# A nanobody against a PqqD family protein: what each substitution does at the interface

The target is a PqqD family protein from an Acidobacteriota bacterium, possibly one domain of a longer chain. The binder is a nanobody. Both are numbered sequentially along the chains shown.

Target: MSAPQPVVESVRPAQNPLAAWREMEGVVVVISPEDSVLHELNPTAGFIWKHATGERSMEQIAQLLALEFDVDFRTALADTHELVKDLVQKNLLHIRSGSPAEVSRG

Starting nanobody: QVQLVESGGGLVQAEGSLRLSCLVSGDLFNYGALGWYRQAPGKQREFVARIFKNGTTYYADSVRGRFTISKDNSKKTLYLQMGSLQPEDTAVYYCRLEALRSYWGQGTQVTVSS

A model of the two together, with the target as the first chain:
């Protein structure tokens, strides 16, 4: 490449700070700040939610998920991406602006 | 793909014991948590117990101290040991694999008579 291409920024999902939540019986319950609707996250989704602190890329979260649940990384990454997309749409996660990604596309 | 088959249900007298089994076929036995849910006639399905790959367990308050969830990785089987059974424990019991998608068994009937 004779000219640099924009580097795809690392997506770093972060819990919406206005969304109250707690863990109950191994599931996470999150309350939407806009309408007080309860969202129940099953244990796999709750794990992703708890690690979406704005400090981790989706790849890093997927690595933790794969280790915790003994699932291959490709499956863990696809699941992480799907959940993050869903929760961003519901305004429960926000995407934090980050530095250019160093992680391989996967 | 993934199939969950419960067994071990039946009729038991109050204060009795029963052990449920759930055979998990497919590749996902260790992905997500494994759990038991139950549904009494006319009621919503409710959580009973959950076990993670690392052995951590959770129980609904109504069964804590009476039920024990466990699993055997080599047999791909989830268990629920139910003790001190009461008539309110009467329900269809469902095995669940709780990955990002949930997979459910067809259920096994437990009936506790007084």
């Amino acid at each position: 490449m004779s000219a640099p291409q924009p580097v795809v920024e690392s997506v770093r999902p972060a819990q919406n700070p206005l969304a109250a939540w707690r863990e109950m019986e191994g599931v996470v319950v999150v309350i939407s700040p806009e309408d007080s609707v309860l969202h129940e996250l099953n244990p796999t989704a709750g794990f992703i939610w708890k690690h979406a602190t704005g400090e981790r890329s989706m790849e890093q979260i997927a690595q933790l998920l794969a280790l915790e649940f003994d699932v291959d990384f490709r499956t863990a990454l696809a699941d992480t991406h799907e959940l993050v997309k869903d929760l961003v749409q519901k305004n429960l996660l926000h995407i934090r602006s980050g530095s250019p990604a160093e992680v391989s596309r996967g | 793909q993934v199939q969950l088959v419960e067994s071990g249900g039946g009729l038991v007298q109050a204060e009795g014991s029963l052990r449920l089994s759930c055979l998990v076929s497919g590749d996902l036995f260790n992905y997500g948590a494994l759990g038991w849910y139950r549904q009494a006639p006319g009621k919503q399905r409710e959580f009973v117990a959950r076990i993670f790959k690392n052995g951590t367990t959770y129980y609904a308050d109504s069964v804590r101290g009476r039920f024990t969830i466990s699993k055997d990785n080599s047999k791909k089987t989830l268990y629920l040991q139910m003790g001190s059974l009461q008539p309110e424990d009467t329900a269809v019991y469902y095995c669940r694999l709780e990955a990002l998608r949930s997979y459910w068994g067809q259920g096994t009937q437990v009936t506790v008579s007084s």

Structures and binding effects alike are computed here; nothing has been measured.

The site on the target combines greasy and acidic features. Pro43, Thr44 and Ala45 lie on a helix, just after Asn42 in a loop. Glu25 and Gly26 form one loop edge, Phe69 and Asp70 another, and a second helix contributes Asp79, Glu82 and Leu83. In the starting model, the nanobody's CDR1 places Tyr31 against Thr44, Phe69, Val71 and Asp79, and Ala33 against Pro43. From CDR2, Arg50 hydrogen-bonds to the backbone of Glu25, Phe52 meets Pro43, and Tyr58 covers Glu25 and Gly26. In CDR3, Glu98, Ala99 and Leu100 run along the Asn42 to Ala45 stretch, with Leu100 also reaching Asp79, Glu82 and Leu83.

## 1. Ala99 to Ser

Ala99 to Ser likely makes the nanobody a much tighter binder than the starting design, and it is carried forward. Residue 99 sits in CDR3, where its backbone hydrogen-bonds to the target's Asn42. Serine keeps that bond, and its added hydroxyl has no listed contact of its own. The changes appear nearby: the binder's Lys53 now forms a salt bridge with the target's Asp70, while Leu100 gives up its backbone hydrogen bond to Asn42. The new pairing of opposite charges may account for some of the predicted gain.

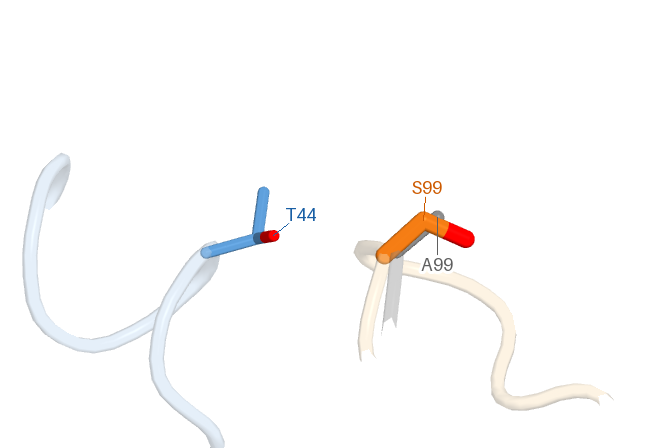
Close-up of Ala99 to Ser, with the old side chain in gray, the new one in orange and the target's Thr44 in blue. These views use one predicted model apiece and draw its polar contacts as dashes; the description keeps to bonds found in a majority of the models.

## 2. Asn30 to Tyr with Leu100 to Val

The Asn30 to Tyr, Leu100 to Val variant will, by prediction, lose a great deal of affinity for the target, so it is set aside. In the best design so far, Asn30 of CDR1 only grazes the target's Phe69 and Asp70, whereas Leu100 of CDR3 lies against Ala45, Asp79 and Leu83. The model of the variant is too uncertain to say what replaces these contacts. Valine is shorter than leucine and may fill the greasy part of this surface less well, but the two substitutions came together and their effects cannot be separated.

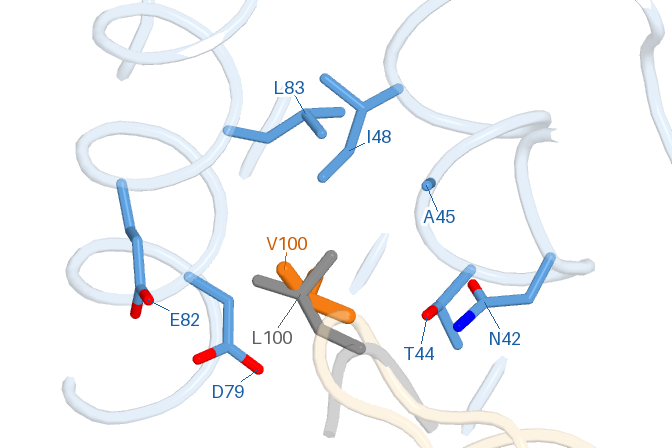
Close-up of Leu100 to Val, with the target's Asn42, Thr44, Ala45, Ile48, Asp79, Glu82 and Leu83.

## 3. Tyr58 to Arg

Were the binder to take on Tyr58 to Arg, the predicted result would be a large loss of binding, and the substitution is not kept. Tyr58, in CDR2, lies over the target's Glu25 and Gly26. An arginine might look attractive beside an acidic glutamate, yet the variant gives no reliable model of the complex. The likely reason is that charge does not make up for the broad aromatic surface that tyrosine offers here.

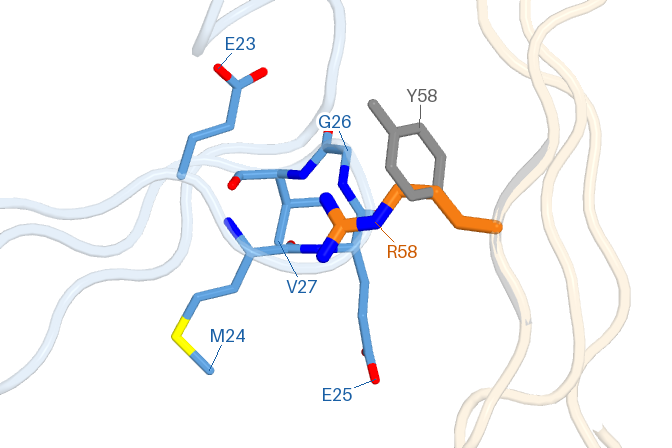
Close-up of Tyr58 to Arg, the variant laid onto the earlier design's pose, with the target's Glu23, Met24, Glu25, Gly26 and Val27.

## 4. Tyr31 to Asp with Tyr59 to Phe

Quick pass on Tyr31 to Asp with Tyr59 to Phe: the pair seems, on the computed evidence, to hurt binding badly, and the best design so far stands. Tyr31 in CDR1 touches the target's Thr44, Leu65, Phe69, Val71 and Asp79, and hydrogen-bonds to Asp79. Tyr59 in CDR2 merely brushes Glu25. The variant's interface cannot be modelled with confidence. Aspartate at 31 would bring a negative charge towards the target's own Asp79, and repulsion is a plausible part of the problem, though the change at 59 was made at the same time.

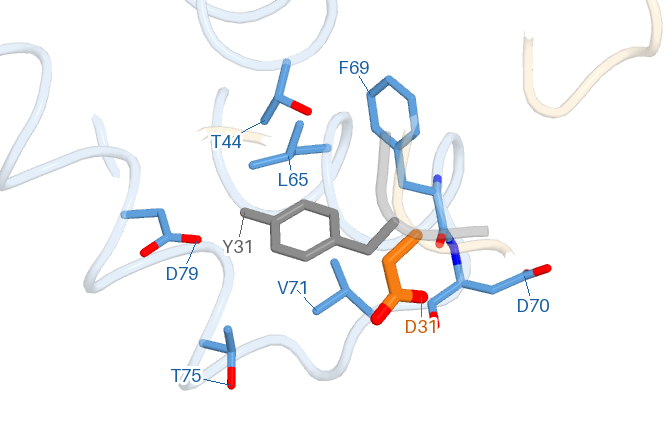
Close-up of Tyr31 to Asp, the variant laid onto the earlier design's pose, with the target's Thr44, Leu65, Phe69, Asp70, Val71, Thr75 and Asp79.

## 5. Leu28 to Arg with Tyr59 to Ser

Leu28 to Arg with Tyr59 to Ser repays a look, because the pair is predicted to improve binding to the target, and both substitutions are carried forward. Leu28, in CDR1, has no steady contact with the target; Arg28 lightly touches Thr75. Ser59 grazes Glu25 much as Tyr59 did. The clearer gains are at neighboring residues of the binder: Asn30 now packs against Asp70 and forms a backbone-to-backbone hydrogen bond with it, and Lys53 settles against Phe69. These added contacts may explain the improvement, but which substitution brings them about is unresolved.

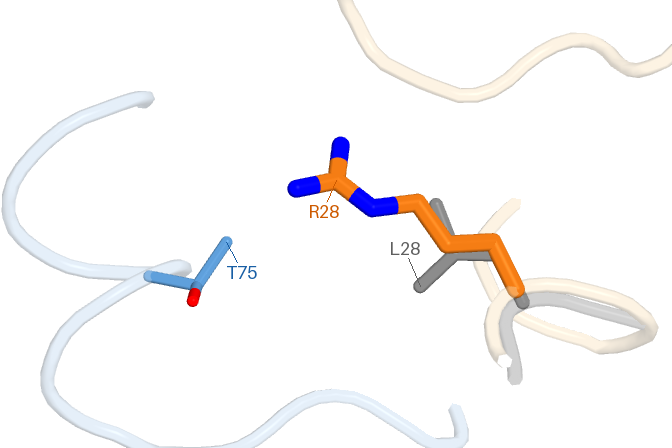
Close-up of Leu28 to Arg, with the target's Thr75.

## 6. Tyr58 to Thr

Tyr58 to Thr likely makes a much looser binder than the best design so far, and it is dropped. The tyrosine covers the target's Glu25 and Gly26; the threonine has only a slight touch on Glu25. Other binder contacts go too: the Asn30 hydrogen bond to Asp70, Phe47 against Glu25, and Phe52 against Gly26. Leu100 picks up contact with Thr44, evidently too little to compensate. Threonine is small and has no ring, so it probably leaves this edge of the target poorly covered.

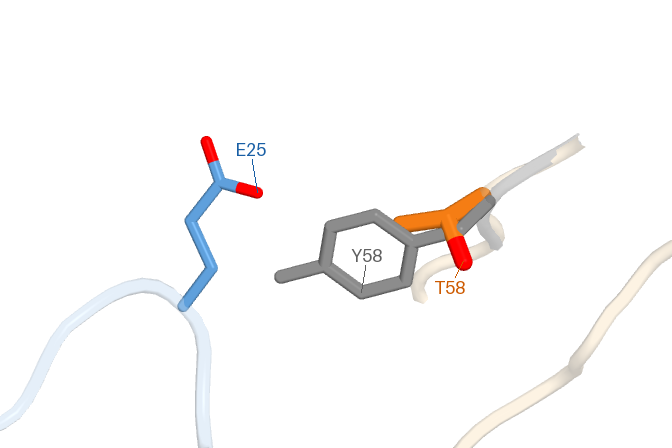
Close-up of Tyr58 to Thr, the old binder laid onto the new pose, with the target's Glu25.

## 7. Ala33 to Trp

The Ala33 to Trp variant will, by prediction, lose much of its affinity for the target, and Ala33 stays. This CDR1 residue rests its small side chain against the target's Pro43. Tryptophan and proline often pair well in proteins, but here the variant yields no dependable arrangement of the two partners. The simplest inference is one of size: the space that suits an alanine may not admit such a large side chain.

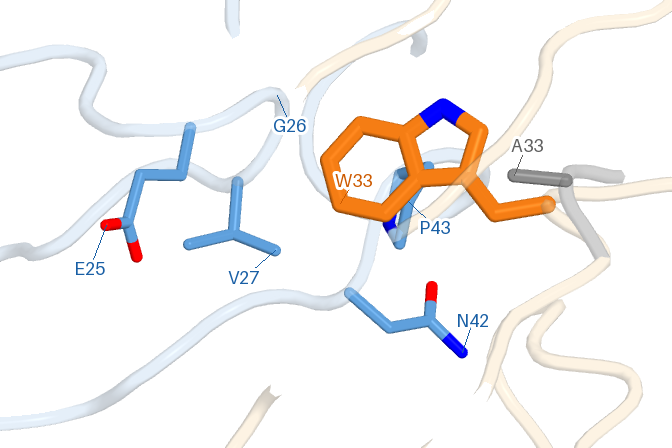
Close-up of Ala33 to Trp, the variant laid onto the earlier design's pose, with the target's Glu25, Gly26, Val27, Asn42 and Pro43.

## 8. Gly32 to Ile with Ser102 to Asn

Were the binder to take on Gly32 to Ile and Ser102 to Asn, the expected result would be a large loss of binding; neither is adopted. Gly32 in CDR1 barely meets the target's Thr44 and Phe69, and Ile32 makes fuller contact with both and with Pro43. In CDR3, however, Ser102 hydrogen-bonds to Asn42, and Asn102 has no steady contact. Asn30 also loses its hydrogen bond to Asp70, Tyr31 leaves Leu65, and the binder's Asp61 comes close to the like-charged Glu25, while Leu100 gains Thr44. The lost polar contacts may outweigh the extra greasy ones, but the pair does not show which change does the harm.

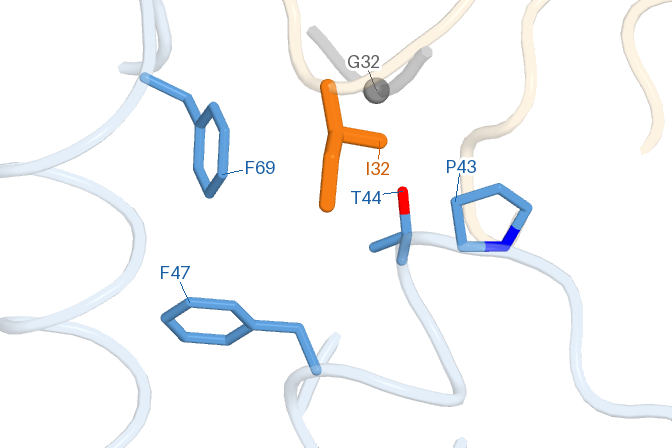
Close-up of Gly32 to Ile, with the target's Pro43, Thr44, Phe47 and Phe69.

## 9. Gly32 to Asn with Ser99 to Asp

Quick pass on Gly32 to Asn with Ser99 to Asp: the computation suggests serious harm to binding, and the best design so far is unchanged. Gly32 has only light contact with Thr44 and Phe69, and Ser99 offers its backbone to Asn42. Neither new side chain can be placed reliably. Aspartate adds a negative charge next to Leu100, which itself touches the target's acidic Asp79 and Glu82, so repulsion may contribute. The asparagine at 32 could equally be involved.

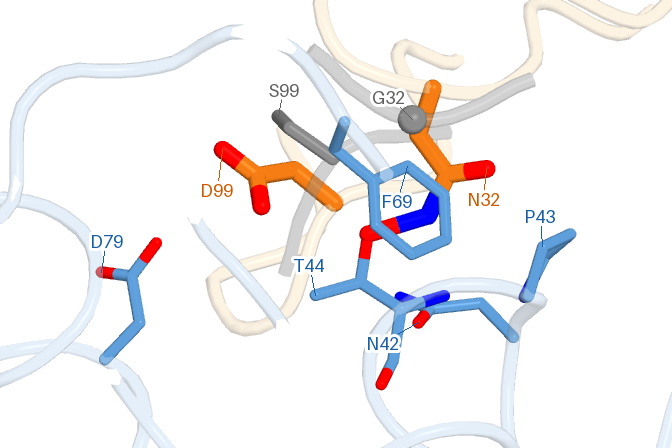
Close-up of Ser99 to Asp and Gly32 to Asn, with the target's Asn42, Pro43, Thr44, Phe69 and Asp79.

## 10. Tyr31 to Gly

Tyr31 to Gly deserves attention, because it is predicted to improve binding to the target, and it is carried forward. On contacts alone this is surprising. Tyr31 touches Thr44, Leu65, Phe69, Val71 and Asp79 and hydrogen-bonds to Asp79; Gly31 only skims Phe69 and Asp70. A hydrogen bond from Asn30 to Asp70 disappears as well, although the backbone-to-backbone one remains. The contacts do not explain the gain. They do show that a long list of contacts need not mean a residue is helping.

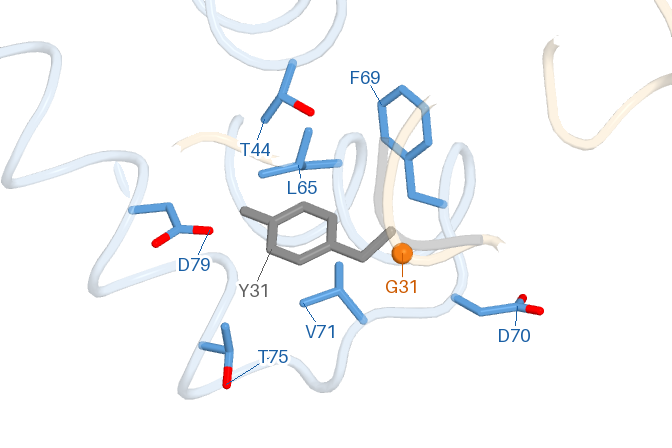
Close-up of Tyr31 to Gly, with the target's Thr44, Leu65, Phe69, Asp70, Val71, Thr75 and Asp79.

## 11. Tyr58 to Lys with Leu100 to Asn

Tyr58 to Lys with Leu100 to Asn likely makes a far looser binder than the best design so far, and the pair is rejected. Tyr58 covers Glu25 and Gly26, while Leu100 sits against Ala45, Asp79, Glu82 and Leu83. No trustworthy model of the variant emerges. Lysine lacks tyrosine's ring, and asparagine is a polar substitute for a greasy side chain that meets Ala45 and Leu83. Either loss could matter, and this variant cannot divide the blame.

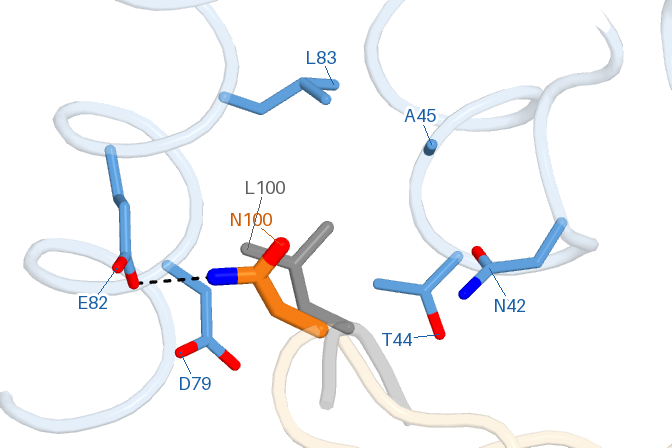
Close-up of Leu100 to Asn, with the target's Asn42, Thr44, Ala45, Asp79, Glu82 and Leu83.

## 12. Lys53 to Arg with Thr56 to Asn

The Lys53 to Arg, Thr56 to Asn variant will, by prediction, lose affinity for the target, a plain loss rather than a drastic one, and it is not kept. Lys53 in CDR2 hydrogen-bonds to the backbone of Leu67, lies against Phe69 and Asp70, and forms a salt bridge with Asp70. Arg53 retains all of this except the salt bridge. Residue 56 has no steady contact before or after, and Asn30 no longer packs against Asp70. Losing the charge pairing is a reasonable explanation, even though arginine carries the same charge as lysine.

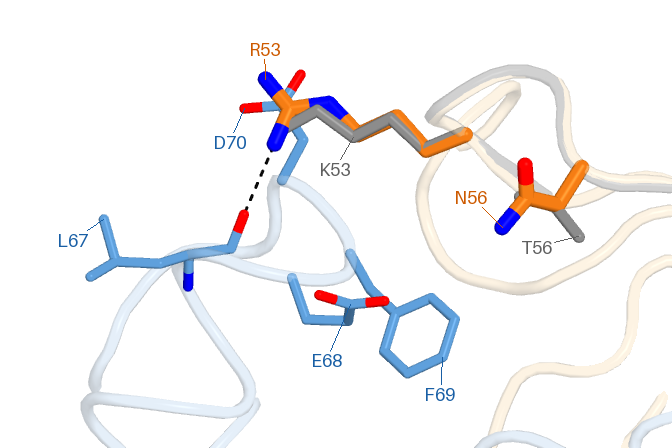
Close-up of Lys53 to Arg and Thr56 to Asn, with the target's Leu67, Glu68, Phe69 and Asp70.

## 13. Asn30 to Ser

Were the binder to take on Asn30 to Ser, the predicted result would be a large loss of binding, so Asn30 remains. In CDR1, Asn30 packs against the target's Asp70 and shares a backbone-to-backbone hydrogen bond with it. Ser30 still rests against Asp70, but that bond is gone. Its loss is the one visible change, and it may explain at least part of the result.

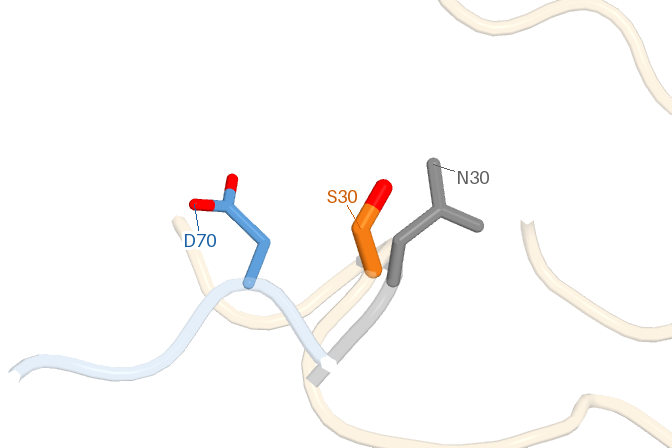
Close-up of Asn30 to Ser, with the target's Asp70.

## 14. Ser99 to Pro

Quick pass on Ser99 to Pro: it seems binding-neutral by prediction, and the best design so far keeps its serine. Pro99 preserves the backbone hydrogen bond to Asn42. Around it, Leu100 gains a backbone hydrogen bond to Asn42, and the binder's Arg101 forms a salt bridge with Glu82. These additions bring no predicted advantage, and the contacts do not say what offsets them.

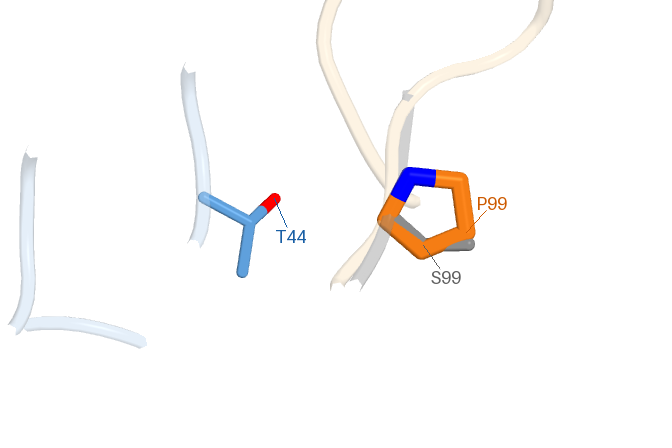
Close-up of Ser99 to Pro, with the target's Thr44.

## 15. Ser99 to His

Ser99 to His is instructive, because it is predicted to impair binding to the target severely, and it is not adopted. The backbone hydrogen bond to Asn42 survives, and His99 even adds a hydrogen bond to Asp79. The visible contacts therefore look better while the prediction is much worse. Histidine is bulkier than serine or proline, and crowding at this point in CDR3 is a possible cause, though the contacts do not demonstrate it.

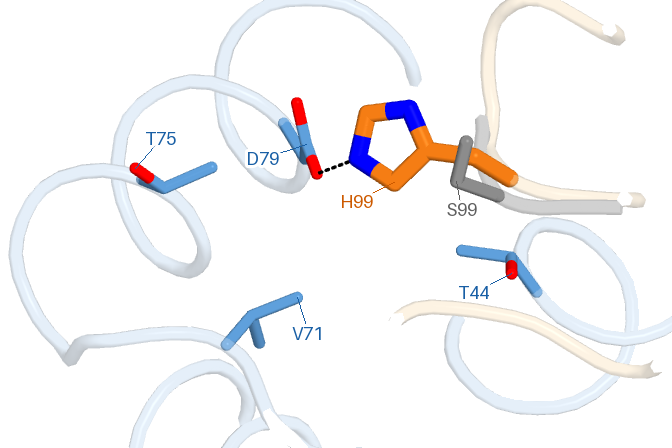
Close-up of Ser99 to His, with the target's Thr44, Val71, Thr75 and Asp79.

## 16. Gly31 to Tyr with Ser99 to Ala

Gly31 to Tyr with Ser99 to Ala likely makes a much looser binder than the best design so far, and the pair is turned down. Both substitutions restore starting residues. Tyr31 recovers its contacts with Thr44, Leu65, Phe69, Val71 and Asp79 and its hydrogen bond to Asp79, and Ala99 keeps the backbone hydrogen bond to Asn42. The contacts thus fail to account for the loss, but its direction agrees with the earlier predictions for Tyr31 to Gly and Ala99 to Ser, each made alone.

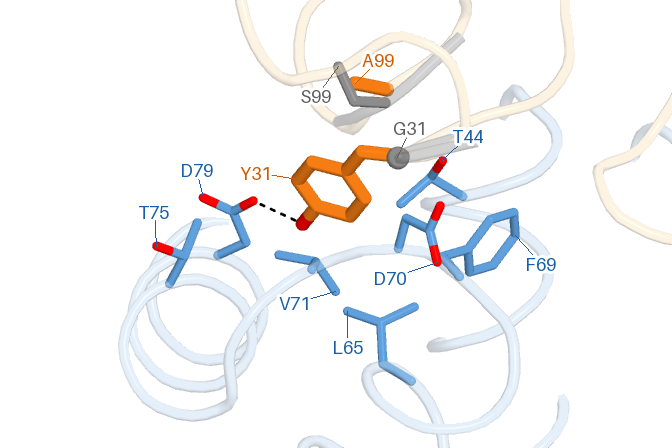
Close-up of Gly31 to Tyr and Ser99 to Ala, with the target's Thr44, Leu65, Phe69, Asp70, Val71, Thr75 and Asp79.

## The final design

The overall best is the variant that took on Tyr31 to Gly, which also carries Leu28 to Arg, Tyr59 to Ser and Ala99 to Ser. It is predicted to bind far better than the starting nanobody, and its modelled interface is a confident one.

Final nanobody: QVQLVESGGGLVQAEGSLRLSCLVSGDRFNGGALGWYRQAPGKQREFVARIFKNGTTYSADSVRGRFTISKDNSKKTLYLQMGSLQPEDTAVYYCRLESLRSYWGQGTQVTVSS

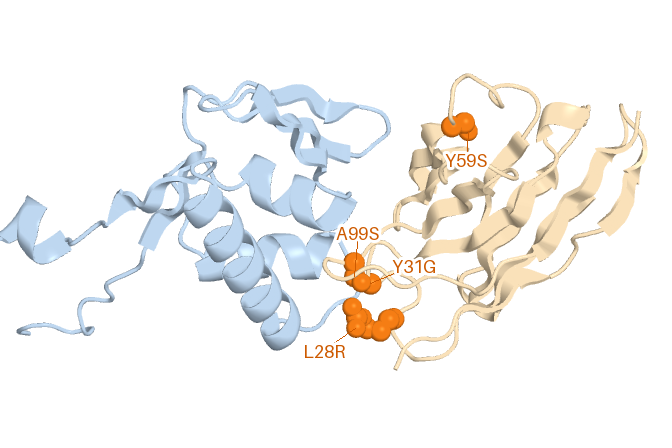
The whole final complex, target in pale blue and binder in pale orange, with the side chains that differ from the start as orange spheres.

## What this target wants from a binder

The predictions favor an aromatic side chain at binder position 58, over the target's Glu25 and Gly26. Arginine and threonine each fail there alone, and lysine fails in a pair. Nearby, Arg50 reaches the backbone of Glu25, and Phe47 and Phe52 add greasy contact; none of these three was varied.

At the Asp70 edge, the predictions favor Asn30, with its backbone-to-backbone bond, and Lys53, with its salt bridge. Serine at 30 is much worse alone. Arginine at 53 is worse, with the caveat that Thr56 changed too.

Against Pro43, a small residue at 33 looks best, since tryptophan is strongly disfavored. Position 31 favors glycine over tyrosine despite tyrosine's many contacts, and aspartate there, tested only in a pair, is a poor prospect near Asp79. Gly32 is best left alone for now, though both of its replacements were tested alongside other changes.

In CDR3, position 99 accepts serine or proline about equally. Alanine and histidine look worse, as does aspartate in a pair. Leucine at 100 suits the surface formed by Ala45 and Leu83; valine and asparagine both accompany large losses, but never alone. Ser102, with its hydrogen bond to Asn42, is also worth keeping, on similarly shared evidence.

The things to avoid are bulk at 33, loss of the ring at 58, and added negative charge facing Asp79 and Glu82. Contact counting also deserves caution: Tyr31 and His99 both gain contacts on paper and still come out worse in the predictions.